Scientist: The target is a bacterial protein disulfide-isomerase.

Target sequence: MRIEIWSDVICPWCGLGQHRLDAALAAFADRGEVEVVHRSFELDPSFPAGKVISAPELLRTKYRLDDAQIAAATGRIEALAASDGLTPYNVGNNVVGNTRLAHELLAMAADHGMEAEAWKRLYRAYFGEGRSIFDVDSLAALGQELGLGRDAVREALSTGRYTATVRADGAAAKALGCTGVPFVVIDGKFRIAGAQATGVFRSTIERAWASRAIT

Starting minibinder sequence: MFEKLKNLSEDQIKSIVGNFEEDSEEYKIAYNFLKDLKTEEPFKKFLKKYKDLYADIILILKFYFR

In silico complex, binder last:
Amino acid sequence: MRIEIWSDVICPWCGLGQHRLDAALAAFADRGEVEVVHRSFELDPSFPAGKVISAPELLRTKYRLDDAQIAAATGRIEALAASDGLTPYNVGNNVVGNTRLAHELLAMAADHGMEAEAWKRLYRAYFGEGRSIFDVDSLAALGQELGLGRDAVREALSTGRYTATVRADGAAAKALGCTGVPFVVIDGKFRIAGAQATGVFRSTIERAWASRAIT
Amino acid sequence: MFEKLKNLSEDQIKSIVGNFEEDSEEYKIAYNFLKDLKTEEPFKKFLKKYKDLYADIILILKFYFR
């Protein structure tokens, strides 16, 4: 059974959704028969390279939210994560930036058999540890922790070795009519939009699995 | 913001509200608001009555729209 998940690393719902999907799979008896494929989705591919902005500042200036609204809404996401045992999980004090290089590192990790580990590591680095994912040196350090080699990561990012892979994942999302993340497709038939409860992931996985036995 | 929200497709609306619990009051209020949004008056009433739910929708939109 094949599960595809489209995500962006700066998306707090993607980190939560991944955590809930992992919990559903851990409870699934036939999890050894499941292949999970992670797909890149850039929420803002036009975001200027080398620029970072605080998430609160972006919400104030672009979306005209006040400080009380921002604190309450980001706090609700953090509380949801904590209730699922995903802690620490900082949303209210993060910065945002162009995620292309982060996605290229994730594609490199997938090519080296470390896809699931790399996605979890980048979510933990960004949401849990407050680490940058927006520059080559920060990403090379994360790649070294994954065993990819600091210099090999720098070279892959500087040469754009995985740029086409990231673009192809975005094109695949568009072809499916995906307009938001996290977005999950199971065996090309079952769809889950957003960071739904673990029970919804579990029941959808079980229905998809039962459907395979009929055919 | 009104123009962005007014022009959402059914699939886009479902993707946004999919980040709420399916049986929740937030899901129902957000879905009906986005589904029926045609003019600025309902939009302004929503912002006033559901200020915190509006912020939750915006956080989803921030991480959803290109």
């Amino acid at each position: 059974m094949r599960i595809e998940i489209w995500s962006d690393v700066i998306c707090p719902w993607c980190g939560l959704g991944q955590h809930r999907l992992d919990a559903a799979l851990a409870a699934f008896a036939d999890r050894g028969e499941v292949e999970v494929v992670h797909r890149s989705f850039e929420l803002d591919p036009s975001f200027p390279a080398g620029k970072v902005i605080s998430a609160p500042e972006l919400l104030r200036t672009k979306y005209r939210l006040d400080d009380a609204q921002i604190a309450a809404a980001t706090g609700r996401i953090e509380a949801l994560a904590a209730s699922d045992g995903l802690t620490p999980y900082n949303v209210g004090n993060n910065v945002v930036g162009n995620t292309r290089l982060a996605h290229e590192l994730l594609a490199m990790a997938a090519d080296h058999g470390m896809e699931a580990e790399a996605w979890k590591r980048l979510y933990r680095a960004y949401f849990g540890e407050g680490r940058s994912i927006f520059d080559v040196d920060s990403l090379a350090a994360l790649g070294q922790e994954l065993g990819l080699g600091r210099d090999a990561v720098r070279e892959a990012l500087s040469t754009g070795r995985y740029t086409a892979t990231v673009r192809a994942d975005g094109a695949a999302a568009k072809a499916l009519g995906c307009t938001g993340v996290p977005f999950v497709v199971i065996d090309g038939k079952f769809r889950i939009a957003g960071a739904q409860a673990t029970g919804v992931f579990r029941s959808t996985i079980e229905r998809a699995w039962a459907s395979r036995a009929i055919t | 913001m009104f123009e962005k929200l007014k022009n959402l497709s059914e699939d886009q609306i479902k993707s946004i509200v999919g980040n709420f619990e399916e049986d929740s009051e937030e899901y129902k209020i957000a879905y009906n608001f986005l589904k029926d949004l045609k003019t600025e008056e309902p939009f302004k009433k929503f912002l006033k009555k559901y200020k915190d739910l509006y912020a939750d929708i915006i956080l989803i939109l921030k991480f959803y729209f290109r």

Colleague: Every structure and outcome here is a computed prediction, with no experiment to confirm it.

Scientist: What does M1E do, at the binder's N-terminus?

Colleague: Predicted affinity is much lower. Binder M1 rests against target Y63, and with glutamate there the model finds no reliable binding arrangement. A flexible, nonpolar side chain probably suits that aromatic ring better than a carboxylate does.

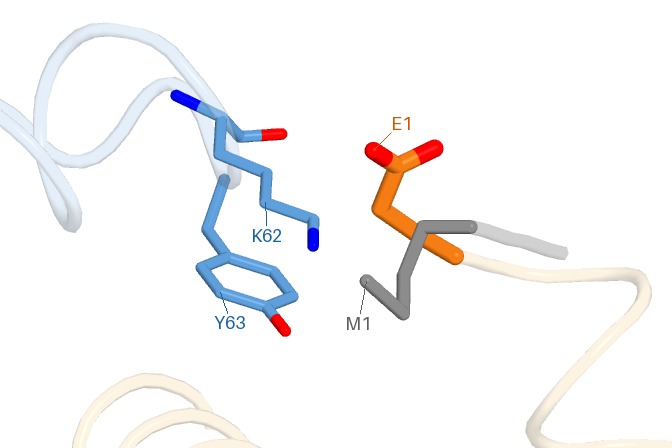
M1E is shown near target K62 and Y63, with the old side chain gray, the new one orange and target residues blue. Only one of the repeated predictions is pictured each time, with dashes for its possible hydrogen bonds; only those that persist from model to model count as bonds in the text.

Scientist: And F65L, in the binder's C-terminal loop?

Colleague: It scores above the start and becomes the template, the design that edits are built on. Phenylalanine only grazes target L43, while leucine lightly brushes L43, T179 and G180. Target W13 also gains binder F63 and Y64 as partners and loses N19. The smaller residue may help by letting its neighbors settle differently.

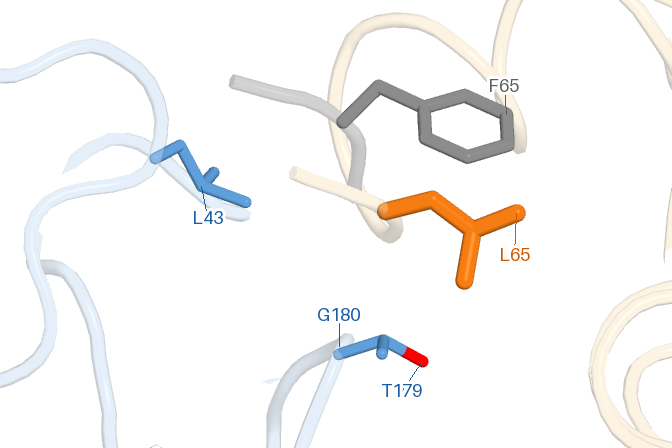
F65L is shown beside target L43, T179 and G180.

Scientist: How does L59K fare, in the binder's fifth helix?

Colleague: It is predicted to weaken binding greatly. Binder L59 nestles among target L59, A73 and T74, and the lysine variant cannot be placed with confidence. The likely cost is burying a charge in a largely nonpolar patch.

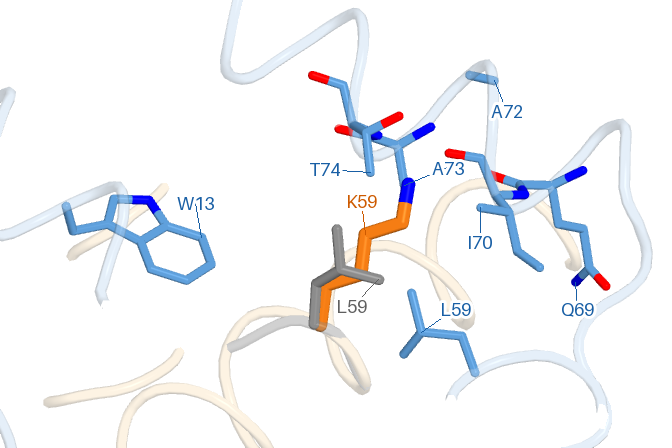
L59K is overlaid on the template's pose, near target W13, L59, A73 and T74.

Scientist: What about A55D with D56I, on the same helix?

Colleague: The pair scores far below the template. Binder A55 lies against target L65 and Q69, and binder D56 forms a salt bridge with target R76. The variant, whose placement is uncertain, adds a charge at the first site and removes one at the second. Either could be responsible.

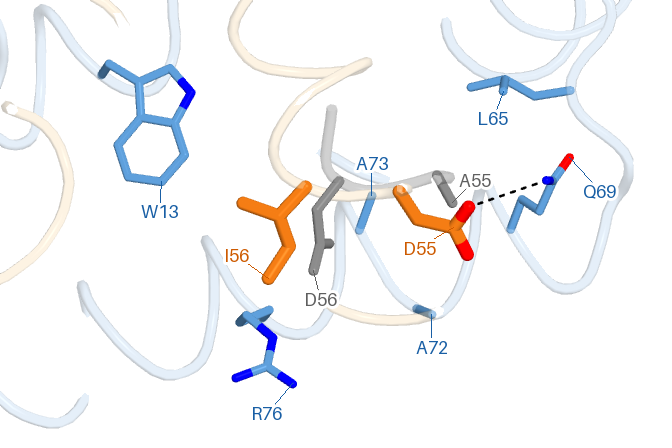
A55D and D56I are shown with target L65, Q69, A73 and R76.

Scientist: And A55D alone?

Colleague: That is also predicted to be severely damaging. No dependable complex forms even with binder D56 intact, so this replacement is enough by itself. Aspartate is probably too polar or too large for alanine's spot against target L65 and Q69. The separate effect of D56I stays unknown.

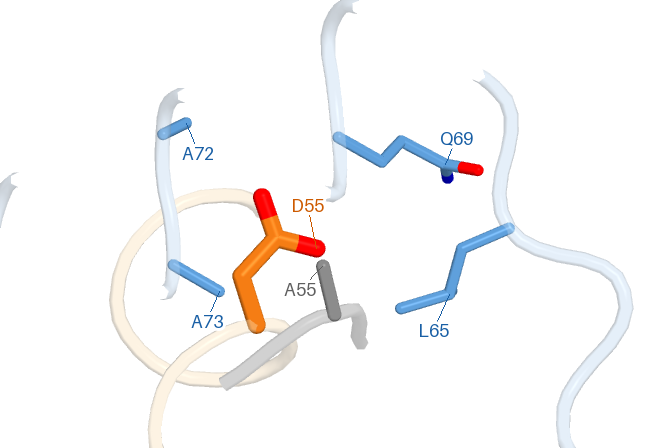
A55D is shown with target L65, Q69, A72 and A73.

Scientist: What happens with K62I and R66F, toward the binder's C-terminus?

Colleague: Predicted affinity falls steeply. In the template, binder K62 leans on target L58 and Y63. Binder R66 touches target F41, hydrogen bonds to the E42 backbone, and pairs its own backbone with that of target T179. The variant has no trustworthy pose. Long, flexible side chains with polar tips may suit these sites, but I can't divide the blame.

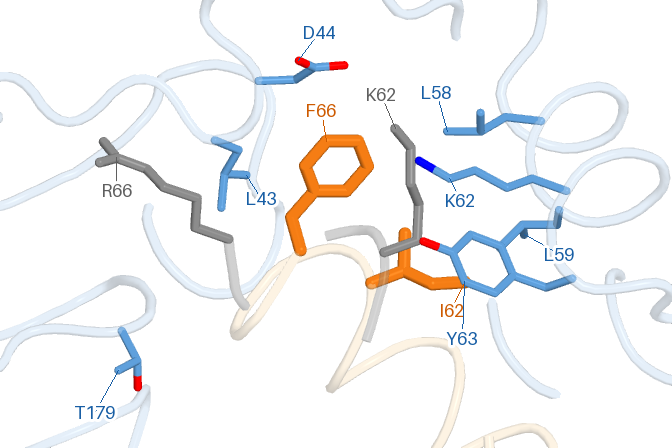
K62I and R66F are shown with target L43, L58, Y63 and T179.

Scientist: How about I60F with Y64R, both in the fifth helix?

Colleague: Together they are predicted to diminish binding. Binder position 60 meets target W13 with either residue. Binder Y64 contacts target W13, G180, V181, P182 and G194, hydrogen bonding to the V181 and G194 backbones. Arginine instead lies against target T179 and G180 and bonds to the T179 backbone. Other contacts shift too, with binder R66 losing its bond to target E42. Giving up the V181 backbone pairing may matter, though neither replacement is isolated.

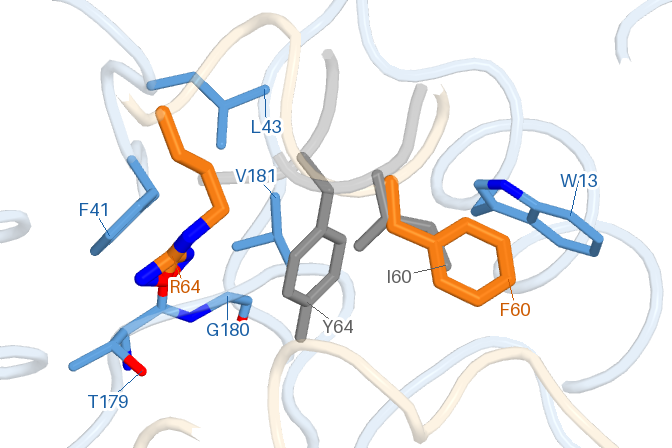
I60F and Y64R are shown near target W13, T179, G180 and V181, with the old binder overlaid on the new pose.

Scientist: What do K51N and D56Q do, earlier in that helix?

Colleague: This variant scores below the template. Binder K51 forms a salt bridge with target D66, as binder D56 does with target R76. The new amides still hydrogen bond, N51 to target Q69 and Q56 to R76, but the charge pairing is gone. Neutral bonds seem an incomplete substitute at one or both sites.

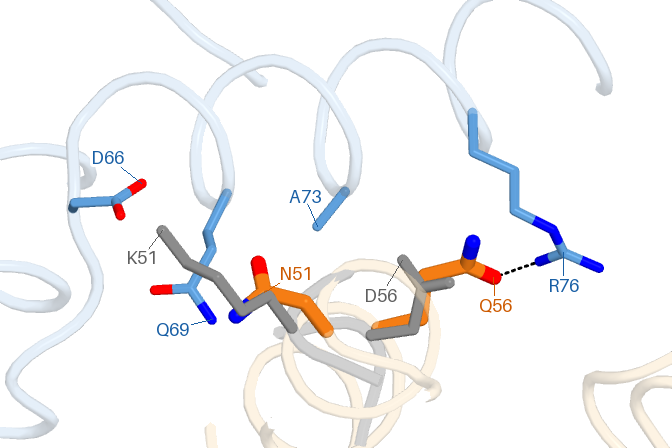
K51N and D56Q are shown with target D66, Q69, A73 and R76.

Scientist: What about K51L?

Colleague: Binding is predicted to be far weaker. Lysine pairs with target D66 and lies along Q69, whereas the leucine variant has no settled placement. Leucine offers neither charge nor side-chain hydrogen bonding, which this polar patch appears to need.

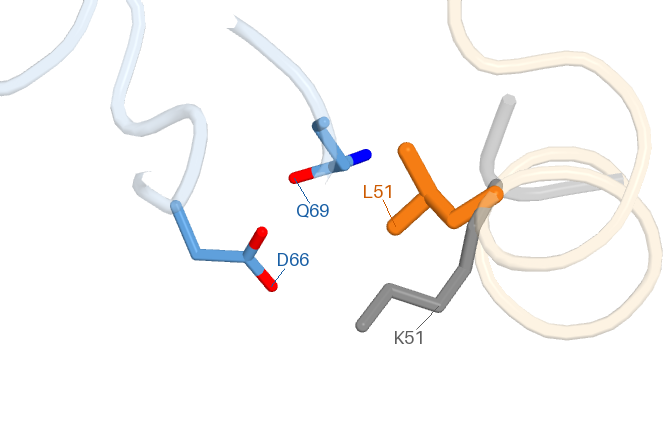
K51L is overlaid on the template's pose beside target D66 and Q69.

Scientist: And K51H?

Colleague: Predicted affinity is lower, though the drop is smaller than with leucine. Histidine stays against target Q69 and hydrogen bonds to it, but lacks the salt bridge to D66. As with the asparagine variant, polarity seems to preserve the pose, while lysine's charge probably adds something more.

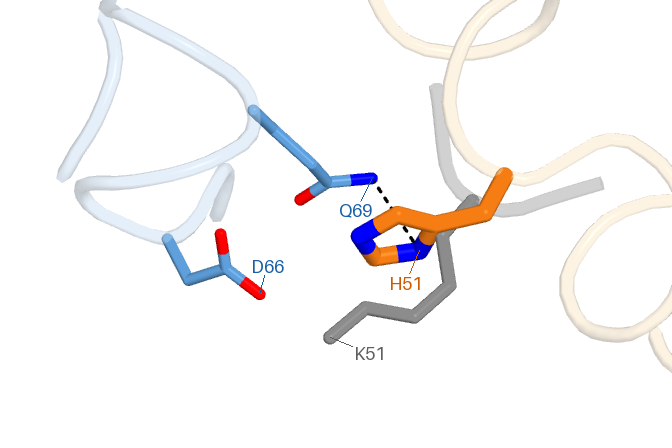
K51H is shown beside target D66 and Q69.

Scientist: How do the neighboring replacements Y54M and A55I fare?

Colleague: They are predicted to diminish binding sharply. Binder Y54 and A55 both sit against target L65, with A55 also touching Q69, and the variant yields no credible complex. Branched isoleucine may crowd a space suited to alanine, which would fit A55D, but losing the tyrosine ring could also contribute.

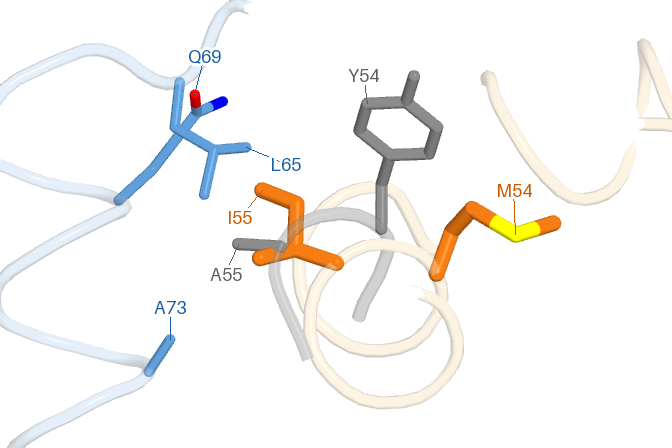
Y54M and A55I are shown with target L65, Q69 and A73.

Scientist: Back in the C-terminal loop, what does L65I do?

Colleague: It scores below the template, so leucine stays. Leucine's light touches on target L43, T179 and G180 give way to no consistent contact. Binder F63 and Y64 also lose target W13, and Y64 loses P182. Branching next to the backbone may shift the helix end, an indirect effect like that suggested for F65L.

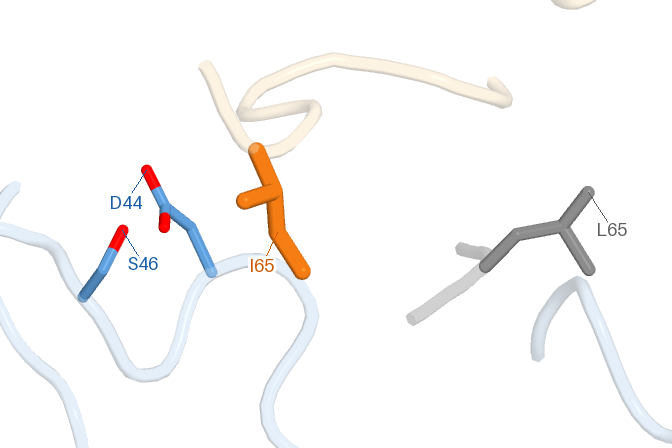
L65I is shown near target D44 and S46, with the old binder overlaid on the new pose.

Scientist: What about A55P with Y64G?

Colleague: That combination is predicted to be highly damaging. The template has binder A55 against target L65 and Q69, and Y64 along the target's V181 loop, but the variant's position is unresolved. Proline lacks the amide hydrogen a helix uses, and glycine makes the backbone more flexible, so either could unsettle the fifth helix.

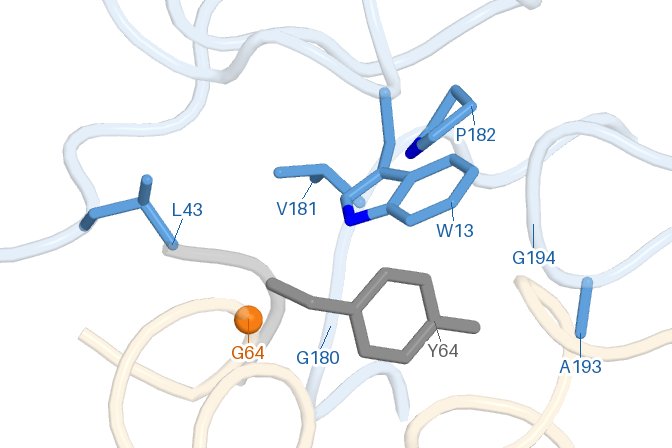
Y64G is shown with target W13, G180, V181, P182 and G194.

Scientist: And Y64S?

Colleague: It is predicted to boost binding greatly, and this variant becomes the template. Serine gives up tyrosine's broad packing and its bond to target G194. It keeps the backbone pairing with target V181 and adds a side-chain hydrogen bond to that same backbone. In the binder's second helix, S15 now bonds to target T179, while N19 meets target W13 and bonds to the A195 backbone. A small hydroxyl-bearing residue may fit this loop better and let the second helix approach. Arginine is much larger and glycine has no hydroxyl, though both came with another replacement.

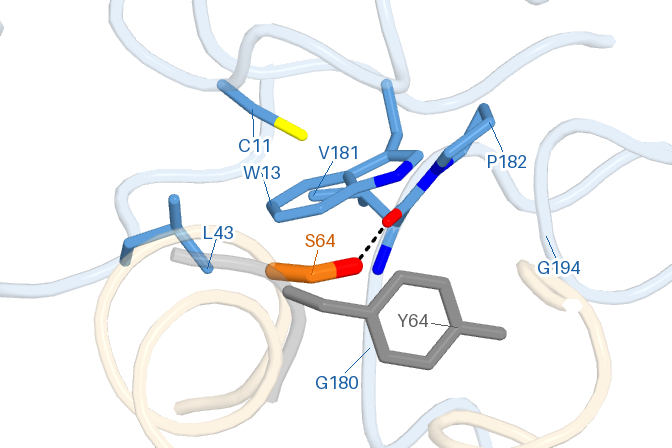
Y64S is shown with target W13, G180, V181, P182 and G194.

Scientist: What happens with S15Q in the second helix and L61F in the fifth?

Colleague: Predicted affinity is higher, and both are carried forward. Binder Q15 trades serine's bond to target T179 for packing against G180, V181 and A193, plus hydrogen bonds to the V181 and P182 backbones. Binder F61 reaches target Y63, where leucine has no lasting contact. Binder D56 loses its packing against target R76 but retains the salt bridge. Glutamine's reach and the added aromatic contact are both plausible contributors, and their shares can't be separated.

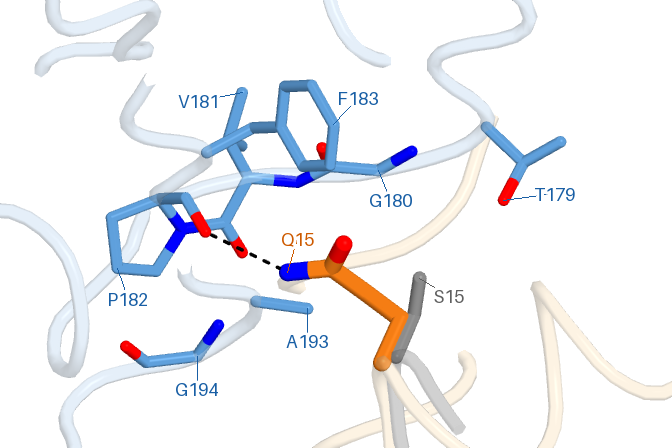
S15Q is shown with target T179, G180, V181, P182 and A193.

Scientist: Which design is best overall?

Colleague: The one carrying S15Q, L61F, Y64S and F65L. It scores far above the start, and its interface is predicted with confidence.

Final sequence: MFEKLKNLSEDQIKQIVGNFEEDSEEYKIAYNFLKDLKTEEPFKKFLKKYKDLYADIILIFKFSLR

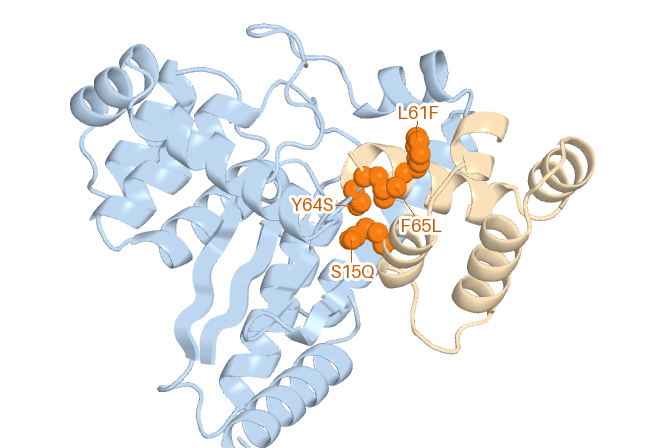
The whole final complex is shown with the target pale blue, the binder pale orange and the S15Q, L61F, Y64S and F65L side chains as orange spheres.

Scientist: So what does this target want from a binder?

Colleague: The predictions favor a helix with a nonpolar face flanked by charge pairs. Binder L59 sits among target W13, L59, A73, T74 and I77, and a small A55 fits against target L65 and Q69. Binder M1, I58, F61 and K62 gather around target Y63. Binder K51 pairs with target D66, and binder D56 with target R76.

Along the target's T179 to P182 loop, they favor hydrogen bonds to the backbone, from a small serine at binder position 64 and possibly a longer glutamine at 15. Leucine is the preferred residue of those tried at 65. Support for binder Q15, Y54, D56, I60, F61, K62 and R66 is less direct, since each changes only alongside another residue.

The predictions argue against a negative charge at binder positions 1 or 55, a positive one at 59, losing the charge at 51, and bulky tyrosine at 64. Larger or helix-breaking residues at 55 are probably best avoided too.